Scientist: The target is a plastocyanin-like domain-containing protein from Penicillium, possibly just one domain of it: MQLTSILPIVLAGLATARPAALQTQTITDDIIWSVSNFTVGCSQGGCVYKYDIVGRENAMTPKFHTHCTGITGNKTACDDKNITTIISPAANPDWNVDVTHTWKSQLSDNSLATWFQHGAKNVTVLDHNPIRFVMKPTQEYGIA

The starting minibinder is: RRRLDRMPVFLRPAPDDPDGDLYDVRVYIYYRDGDRRGIIELEFRTPYSQILPIIDAIKALFR

The predicted pose of the binder on its target:
């Protein structure tokens, strides 16, 4: 990770040196990922999760609506392969829900830029009843 | 003459933006000019909707 403390020459670098994780402002304040029907079931063979997730479009980000299922701990593509997820244990009984949305934009020269939005959230799962929650991406980067 | 190899782009909300609609964008331009290789770092602040058009314009300078 290239943690550059190089602040924008324009303005902001002079004001603060705050950790990015402490800022509640997301890179896309109007982007909220809505998770529903989230469950984790564990047995002798491991833990299996499932959930639905919806993301709204904005000027640069395409919308998505997909179903995700798999074994906890594994990085897995959802039914929409542009959505990948890892569900892993956090402090008991919490689970870390890690989601990455990847997409491509066509530039004017017909080349492709690849973009990534990444977010993670800890959620408490006390029983097998489905839960719903929202999460927001906290990182966005690309390769043009 | 110059050829673009890669152009990573990093985005974050501007920390001192009271309206919450500006983003700090950092672009690394890895390029070749004959046998020479170089890196140009650009930093700018812009509304989110302008990021892709600006990236497109920057890339066009290497075409």
């Amino acid at each position: 990770m290239q943690l550059t403390s190089i602040l924008p020459i324009v303005l902001a670098g002079l004001a603060t040196a705050r950790p990015a994780a402490l800022q509640t402002q997301t890179i896309t304040d109007d982007i909220i990922w809505s998770v529903s029907n989230f469950t984790v079931g564990c047995s002798q063979g491991g833990c299996v999760y499932k959930y639905d997730i919806v993301g709204r479009e904005n000027a640069m980000t395409p919308k998505f609506h997909t179903h995700c299922t798999g074994i906890t701990g594994n990085k897995t593509a959802c039914d929409d392969k542009n959505i990948t997820t890892i569900i892993s244990p956090a402090a008991n009984p919490d689970w870390n829900v890690d989601v990455t949305h990847t997409w491509k934009s066509q530039l004017s020269d017909n080349s492709l830029a690849t973009w990534f939005q990444h977010g993670a959230k800890n959620v408490t799962v006390l029983d097998h009843n489905p839960i719903r929650f929202v999460m927001k991406p906290t990182q966005e980067y690309g390769i043009a | 003459r110059r050829r673009l190899d890669r152009m990573p782009v990093f985005l974050r909300p501007a920390p001192d933006d009271p309206d919450g609609d500006l983003y700090d964008v950092r672009v690394y331009i890895y390029y070749r000019d004959g046998d020479r290789r170089g890196i140009i770092e650009l930093e700018f602040r812009t509304p989110y909707s302008q990021i892709l058009p600006i990236i497109d314009a920057i890339k066009a300078l290497f075409r």

Colleague: All the structures and binding effects here are computed, and none is measured.

Scientist: Does Arg1→Met/Asp56→Asn in the binder reduce binding?

Colleague: Yes, predicted binding falls. Arg1, in a loop, has no steady contact, but Asp56, on the helix, hydrogen-bonds to the side chain and backbone of the target's Ser108. Asparagine may accept those bonds less well, though the mutant has no reliable pose to check.

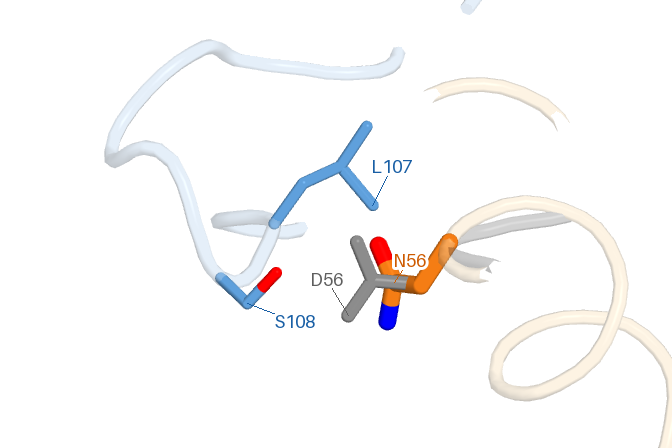
Asp56→Asn near the target's Leu107 and Ser108, with the old side chain gray, the new one orange and target residues blue. Each close-up shows one of several predicted models, with close polar atoms joined by dashes; a bond that most other predictions lack is treated as absent in the text.

Scientist: What verdict would you give Phe10→Tyr/Arg26→Thr?

Colleague: Neutral; predicted binding is flat. The binder shifts, but either ring at position 10, on its first strand, rests against the target's Tyr141. Position 26, on the second strand, makes no lasting contact either way.

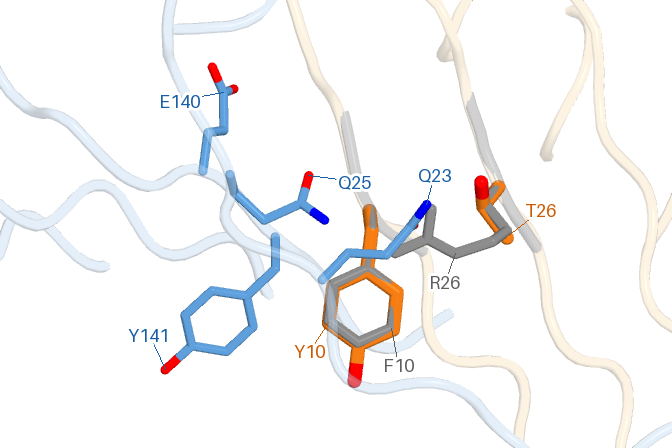
Phe10→Tyr/Arg26→Thr with the target's Glu140 and Tyr141.

Scientist: With Asp24→Asn/Ile51→Glu, would the complex be more or less stable?

Colleague: Much less stable, by prediction, with no dependable pose. Asp24, on the second strand, has no steady contact, whereas Ile51, on the helix, touches the target's Met60. Putting a charge against that greasy side chain is the likelier problem.

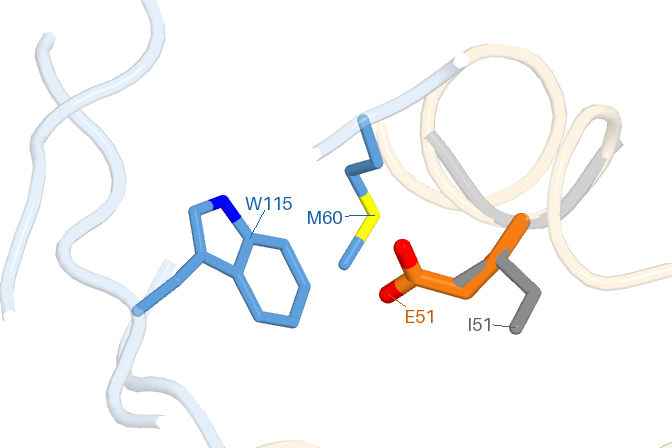
Ile51→Glu near the target's Met60 and Trp115.

Scientist: Does Val9→Ile/Tyr23→Arg reduce binding?

Colleague: No, predicted binding rises greatly, and this becomes the parent. On the first strand, Ile9 keeps valine's contact with the target's Trp115 and backbone bond to Gly142, and now packs against Gly142 too. On the second, Tyr23 only grazed the target's Asp29, while Arg23 forms a salt bridge with its Glu140. The pose shifts, bringing the binder's Ile55 onto the target's Leu107, but also its Asp19 near the target's like-charged Asp30. Either mutation could contribute.

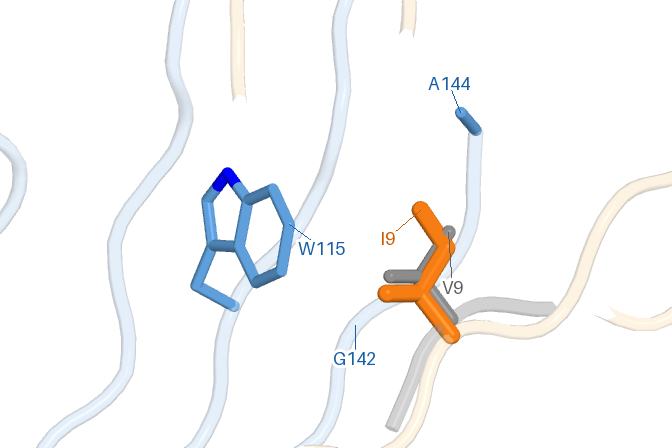
Val9→Ile with the target's Trp115, Gly142 and Ala144.

Scientist: What is your verdict on Gly20→Gln/Arg23→Met?

Colleague: Very unfavourable; predicted binding drops steeply. Loop position 20 only brushes the target either way. Met23 settles on the target's Ile27 and the bridge to Glu140 disappears, which suggests the charge matters. The binder also moves, taking Ile55 off the target's Leu107.

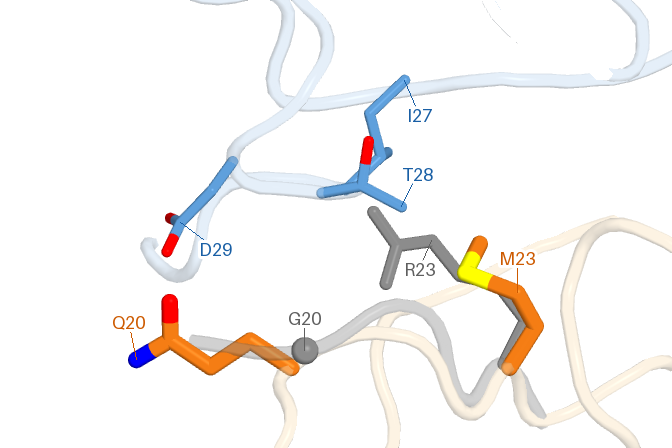
Gly20→Gln/Arg23→Met with the target's Ile27, Thr28 and Asp29.

Scientist: Would Leu11→Glu/Leu52→Lys make the complex more or less stable?

Colleague: Far less stable in the model, which cannot place the binder reliably. Leu11, on the first strand, pairs its backbone with the target's Glu140, so glutamate could be repelled there. Leu52, on the helix, nestles against the target's Met60, Ser105 and Trp115, a largely nonpolar spot that probably suits lysine poorly.

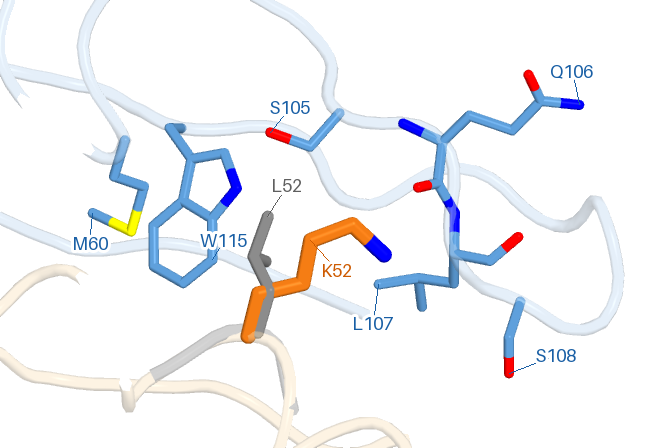
Leu52→Lys near the target's Met60, Ser105 and Trp115.

Scientist: Does Leu52→Ile/Lys59→His weaken binding?

Colleague: No, predicted binding holds, though the parent stays. In a shifted pose, Ile52 loses the target's Ser105 but keeps Met60 and Trp115. Further along the helix, Lys59 had a salt bridge to the target's Asp109 and a hydrogen bond to Ser111. His59 replaces these with a hydrogen bond to Asp109 and still leans on Leu107, which apparently suffices.

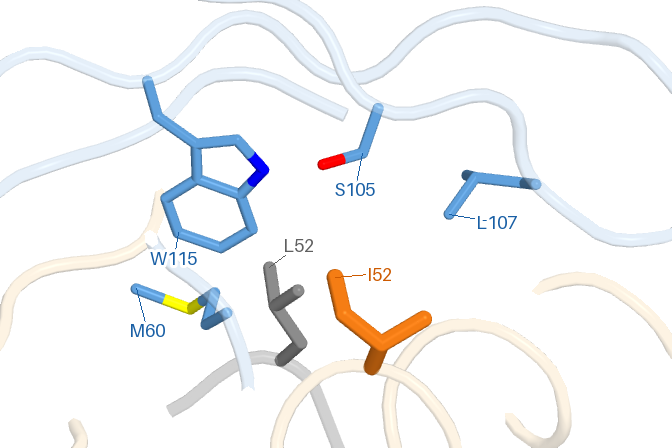
Leu52→Ile with the target's Met60, Ser105, Leu107 and Trp115.

Scientist: How would you judge Leu52→Trp/Asp56→Gln?

Colleague: Strongly unfavourable for predicted binding, and the pose is uncertain. Tryptophan may be too large for leucine's place by the target's Met60 and Trp115, while the longer, neutral glutamine may miss the bonds to its Ser108.

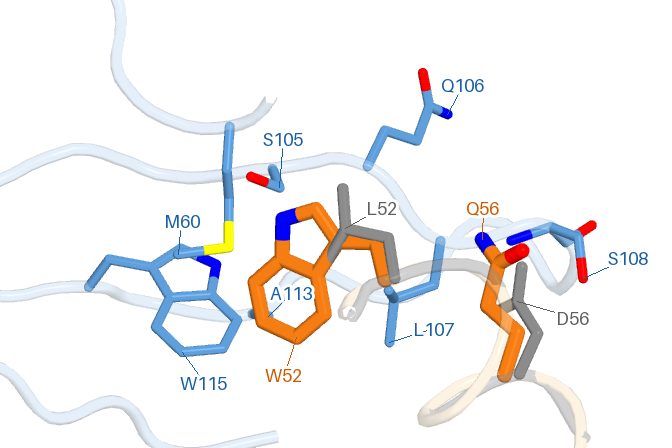
Leu52→Trp/Asp56→Gln near the target's Met60, Ser108 and Trp115.

Scientist: Is the complex more or less stable with Ile9→Trp/Asp56→Phe?

Colleague: Much less stable, as modelled, with no trustworthy pose. A bulky ring at 9 could crowd the target's Trp115 and disturb the backbone pairing with Gly142. Phenylalanine's side chain cannot reproduce aspartate's hydrogen bonds to the target's Ser108.

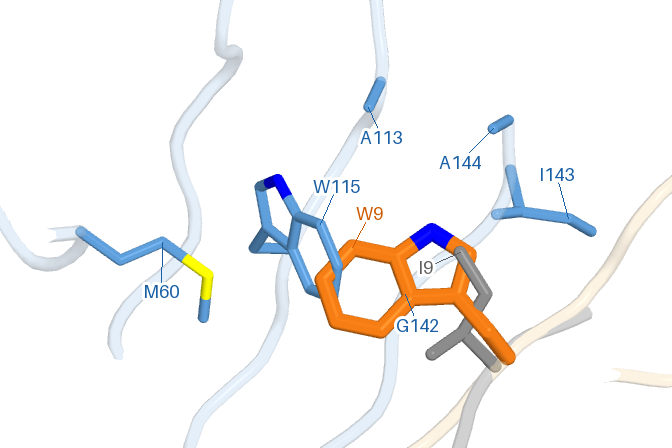
Ile9→Trp near the target's Trp115, Gly142 and Ala144.

Scientist: Does Met7→Arg/Ile51→Val reduce binding?

Colleague: Yes, sharply, in the prediction. On the first strand, Arg7 keeps methionine's backbone bond to the target's Ala144 but loses the packing there. The shorter Val51 touches the target's Met60 but no longer Trp115, and Ile55 leaves Leu107. Thinner nonpolar packing is a plausible cause.

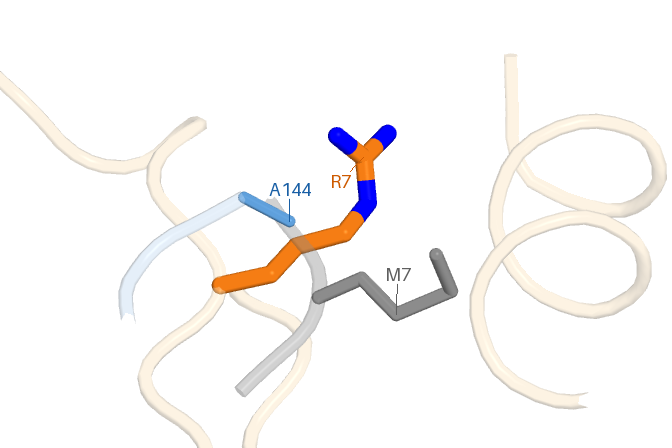
Met7→Arg with the target's Ala144.

Scientist: What verdict does Leu52→His/Asp56→His get?

Colleague: Very unfavourable; computed binding falls a long way. His52 gives up the target's Met60, Ser105 and Trp115 for Leu107, and His56 touches its Ser108 without hydrogen bonding. The binder's Ile55 packing and Lys59 salt bridge go too, so the helix seems to lose much of its grip.

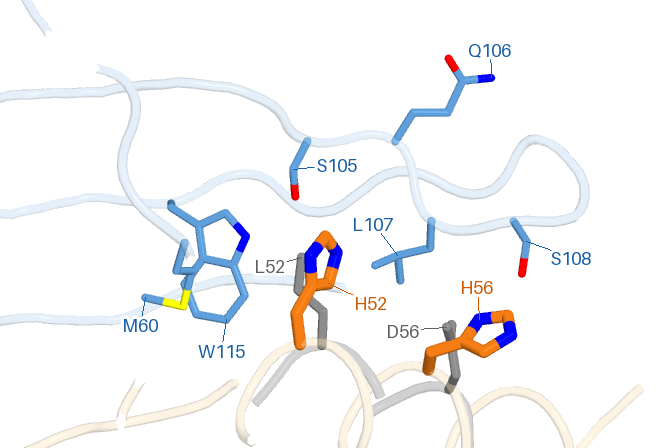
Leu52→His/Asp56→His with the target's Met60, Leu107, Ser108 and Trp115.

Scientist: Would Leu11→Trp/Ile51→Trp leave the complex more or less stable?

Colleague: Far less stable, the prediction says, and no clear pose emerges. Leu11 lies against the target's Glu140, and Ile51 against its Met60 and Trp115. Tryptophan preserves their nonpolar character, so excess bulk is my guess.

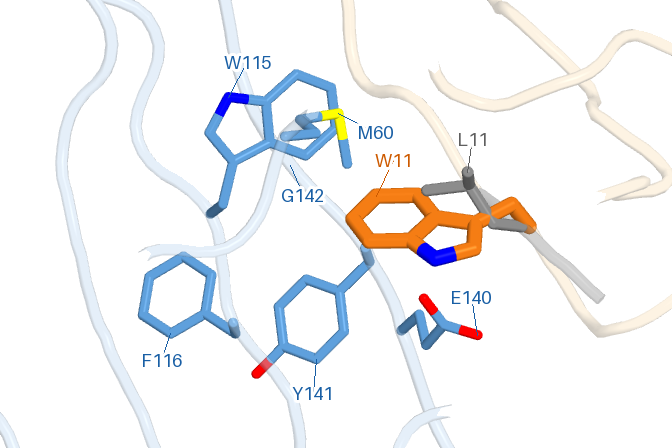
Leu11→Trp near the target's Trp115, Glu140 and Tyr141.

Scientist: Does Arg23→His/Ser49→Val reduce binding?

Colleague: Yes, predicted binding is much weaker. On the helix, Val49 packs against the target's Ala59, which serine hardly reached. But His23, shorter and mostly uncharged, loses the bridge to the target's Glu140 and merely skims Thr28. As with Met23, the pose shifts and Ile55 leaves the target's Leu107.

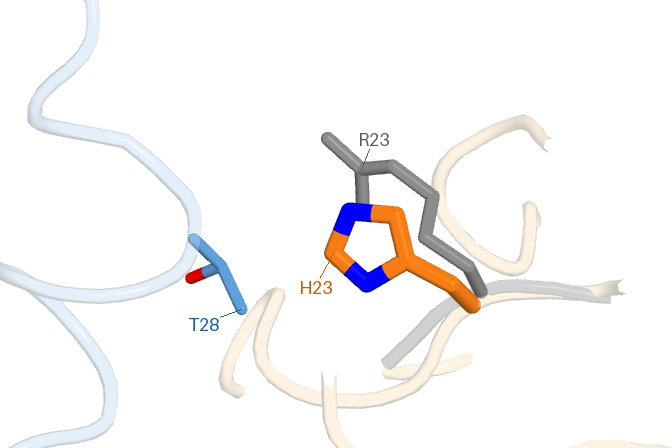
Arg23→His with the target's Thr28.

Scientist: And your verdict on Arg23→Lys/Lys59→Arg?

Colleague: Neutral; predicted binding is level, so the parent is unchanged. Lys23 retains the salt bridge to the target's Glu140, and Arg59 preserves lysine's contacts with its Leu107, Asp109 and Ser111. Alongside the Met23 and His23 mutants, this suggests position 23 needs a long, positive side chain.

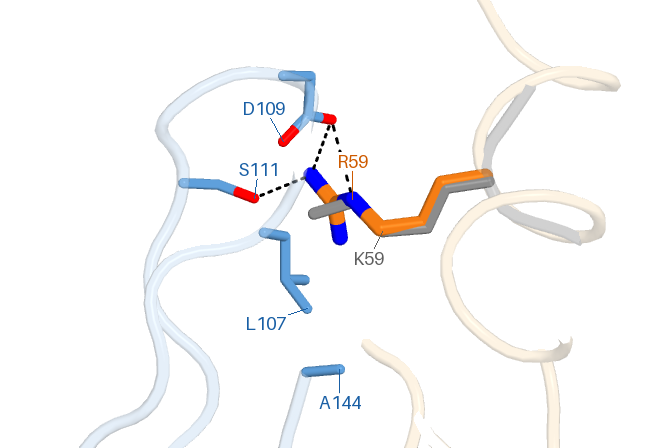
Lys59→Arg with the target's Leu107, Asp109 and Ser111.

Scientist: With Leu52→Gln/Lys59→Tyr, is the complex more or less stable?

Colleague: Much less stable by computation, with the binder's placement in doubt. Glutamine would bring a polar amide against the target's Met60 and Trp115, and tyrosine cannot form a salt bridge with its Asp109. Since the His59 mutant manages without that bridge, I suspect position 52 more.

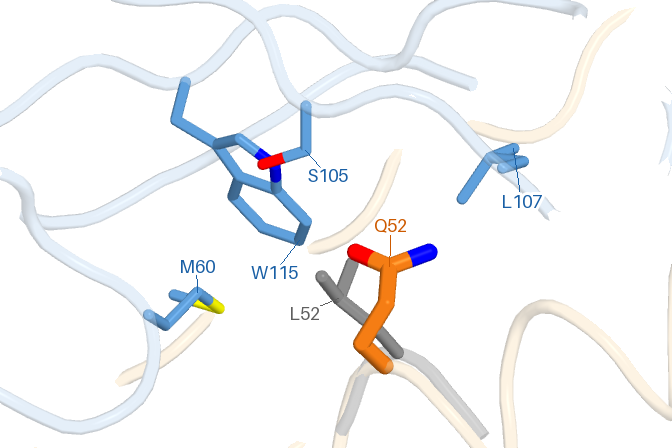
Leu52→Gln near the target's Met60, Ser105 and Trp115.

Scientist: Does Ile9→Val/Leu52→His lower binding?

Colleague: Yes, the predicted loss is large. Val9 keeps its backbone bond to the target's Gly142 but stops packing there. His52 hydrogen-bonds to the target's Ser105 and touches Leu107, yet abandons Met60 and Trp115, and the binder shifts. The new bond seems poor compensation for the lost nonpolar contact.

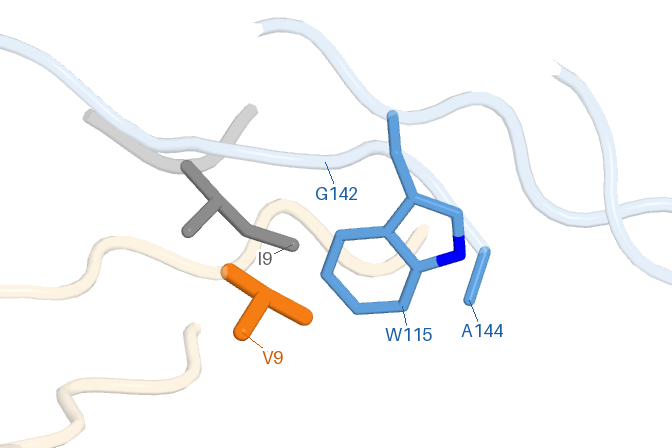
Ile9→Val with the target's Trp115, Gly142 and Ala144.

Scientist: What verdict would you give Met7→Leu/Asp19→Asn?

Colleague: Favourable; predicted binding goes up, and this becomes the parent. Leu7 keeps both the backbone bond and the packing with the target's Ala144. Asn19, in a loop, lightly touches the target's Thr28 and Asp30 without aspartate's negative charge, and the binder's Ile55 gains contact with the target's Trp115. Relieved repulsion may help, but neither mutation is tested alone.

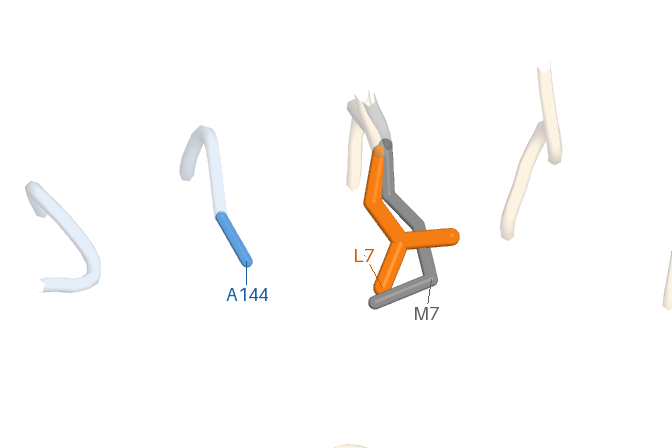
Met7→Leu with the target's Ala144.

Scientist: Which design is best overall?

Colleague: That one, carrying Met7→Leu/Val9→Ile/Asp19→Asn/Tyr23→Arg. It has a confidently modelled interface and is predicted to bind far better than the start: RRRLDRLPIFLRPAPDDPNGDLRDVRVYIYYRDGDRRGIIELEFRTPYSQILPIIDAIKALFR

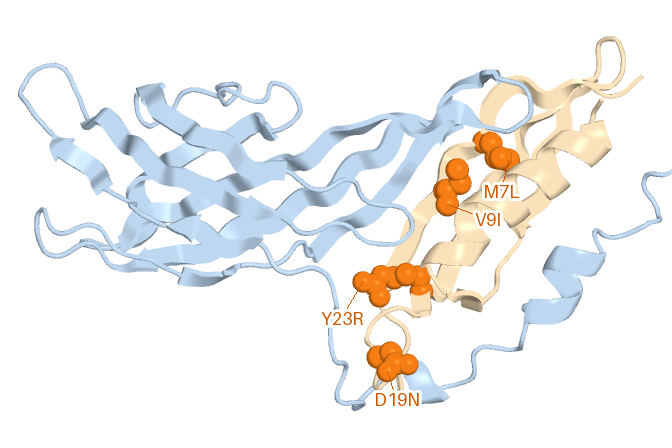
The whole final complex, with the target pale blue, the binder pale orange and side chains that differ from the start as orange spheres.

Scientist: So what does this target want from a binder?

Colleague: The predictions favour a strand whose positions 7, 9 and 11 pair backbones with the target's Ala144, Gly142 and Glu140 and carry medium-sized nonpolar side chains, with an aromatic ring at 10 against its Tyr141. On the helix, they favour leucine or isoleucine at 51, 52 and 55, covering the target's Met60, Trp115 and Leu107. The binder's Tyr48, never varied, also packs on Met60 and hydrogen-bonds to Glu140.

Around that core, they favour arginine or lysine at 23 for the target's Glu140, with the final Arg23 also bridging to Asp30. Aspartate suits 56, facing the target's Ser108, and lysine, arginine or histidine suits 59, facing its Asp109. Because the mutations come in pairs, individual blame is uncertain, but the predictions argue against polar, charged or oversized side chains in the core, replacing Asp56, losing the positive charge at 23, and perhaps placing a negative charge beside the target's Asp30.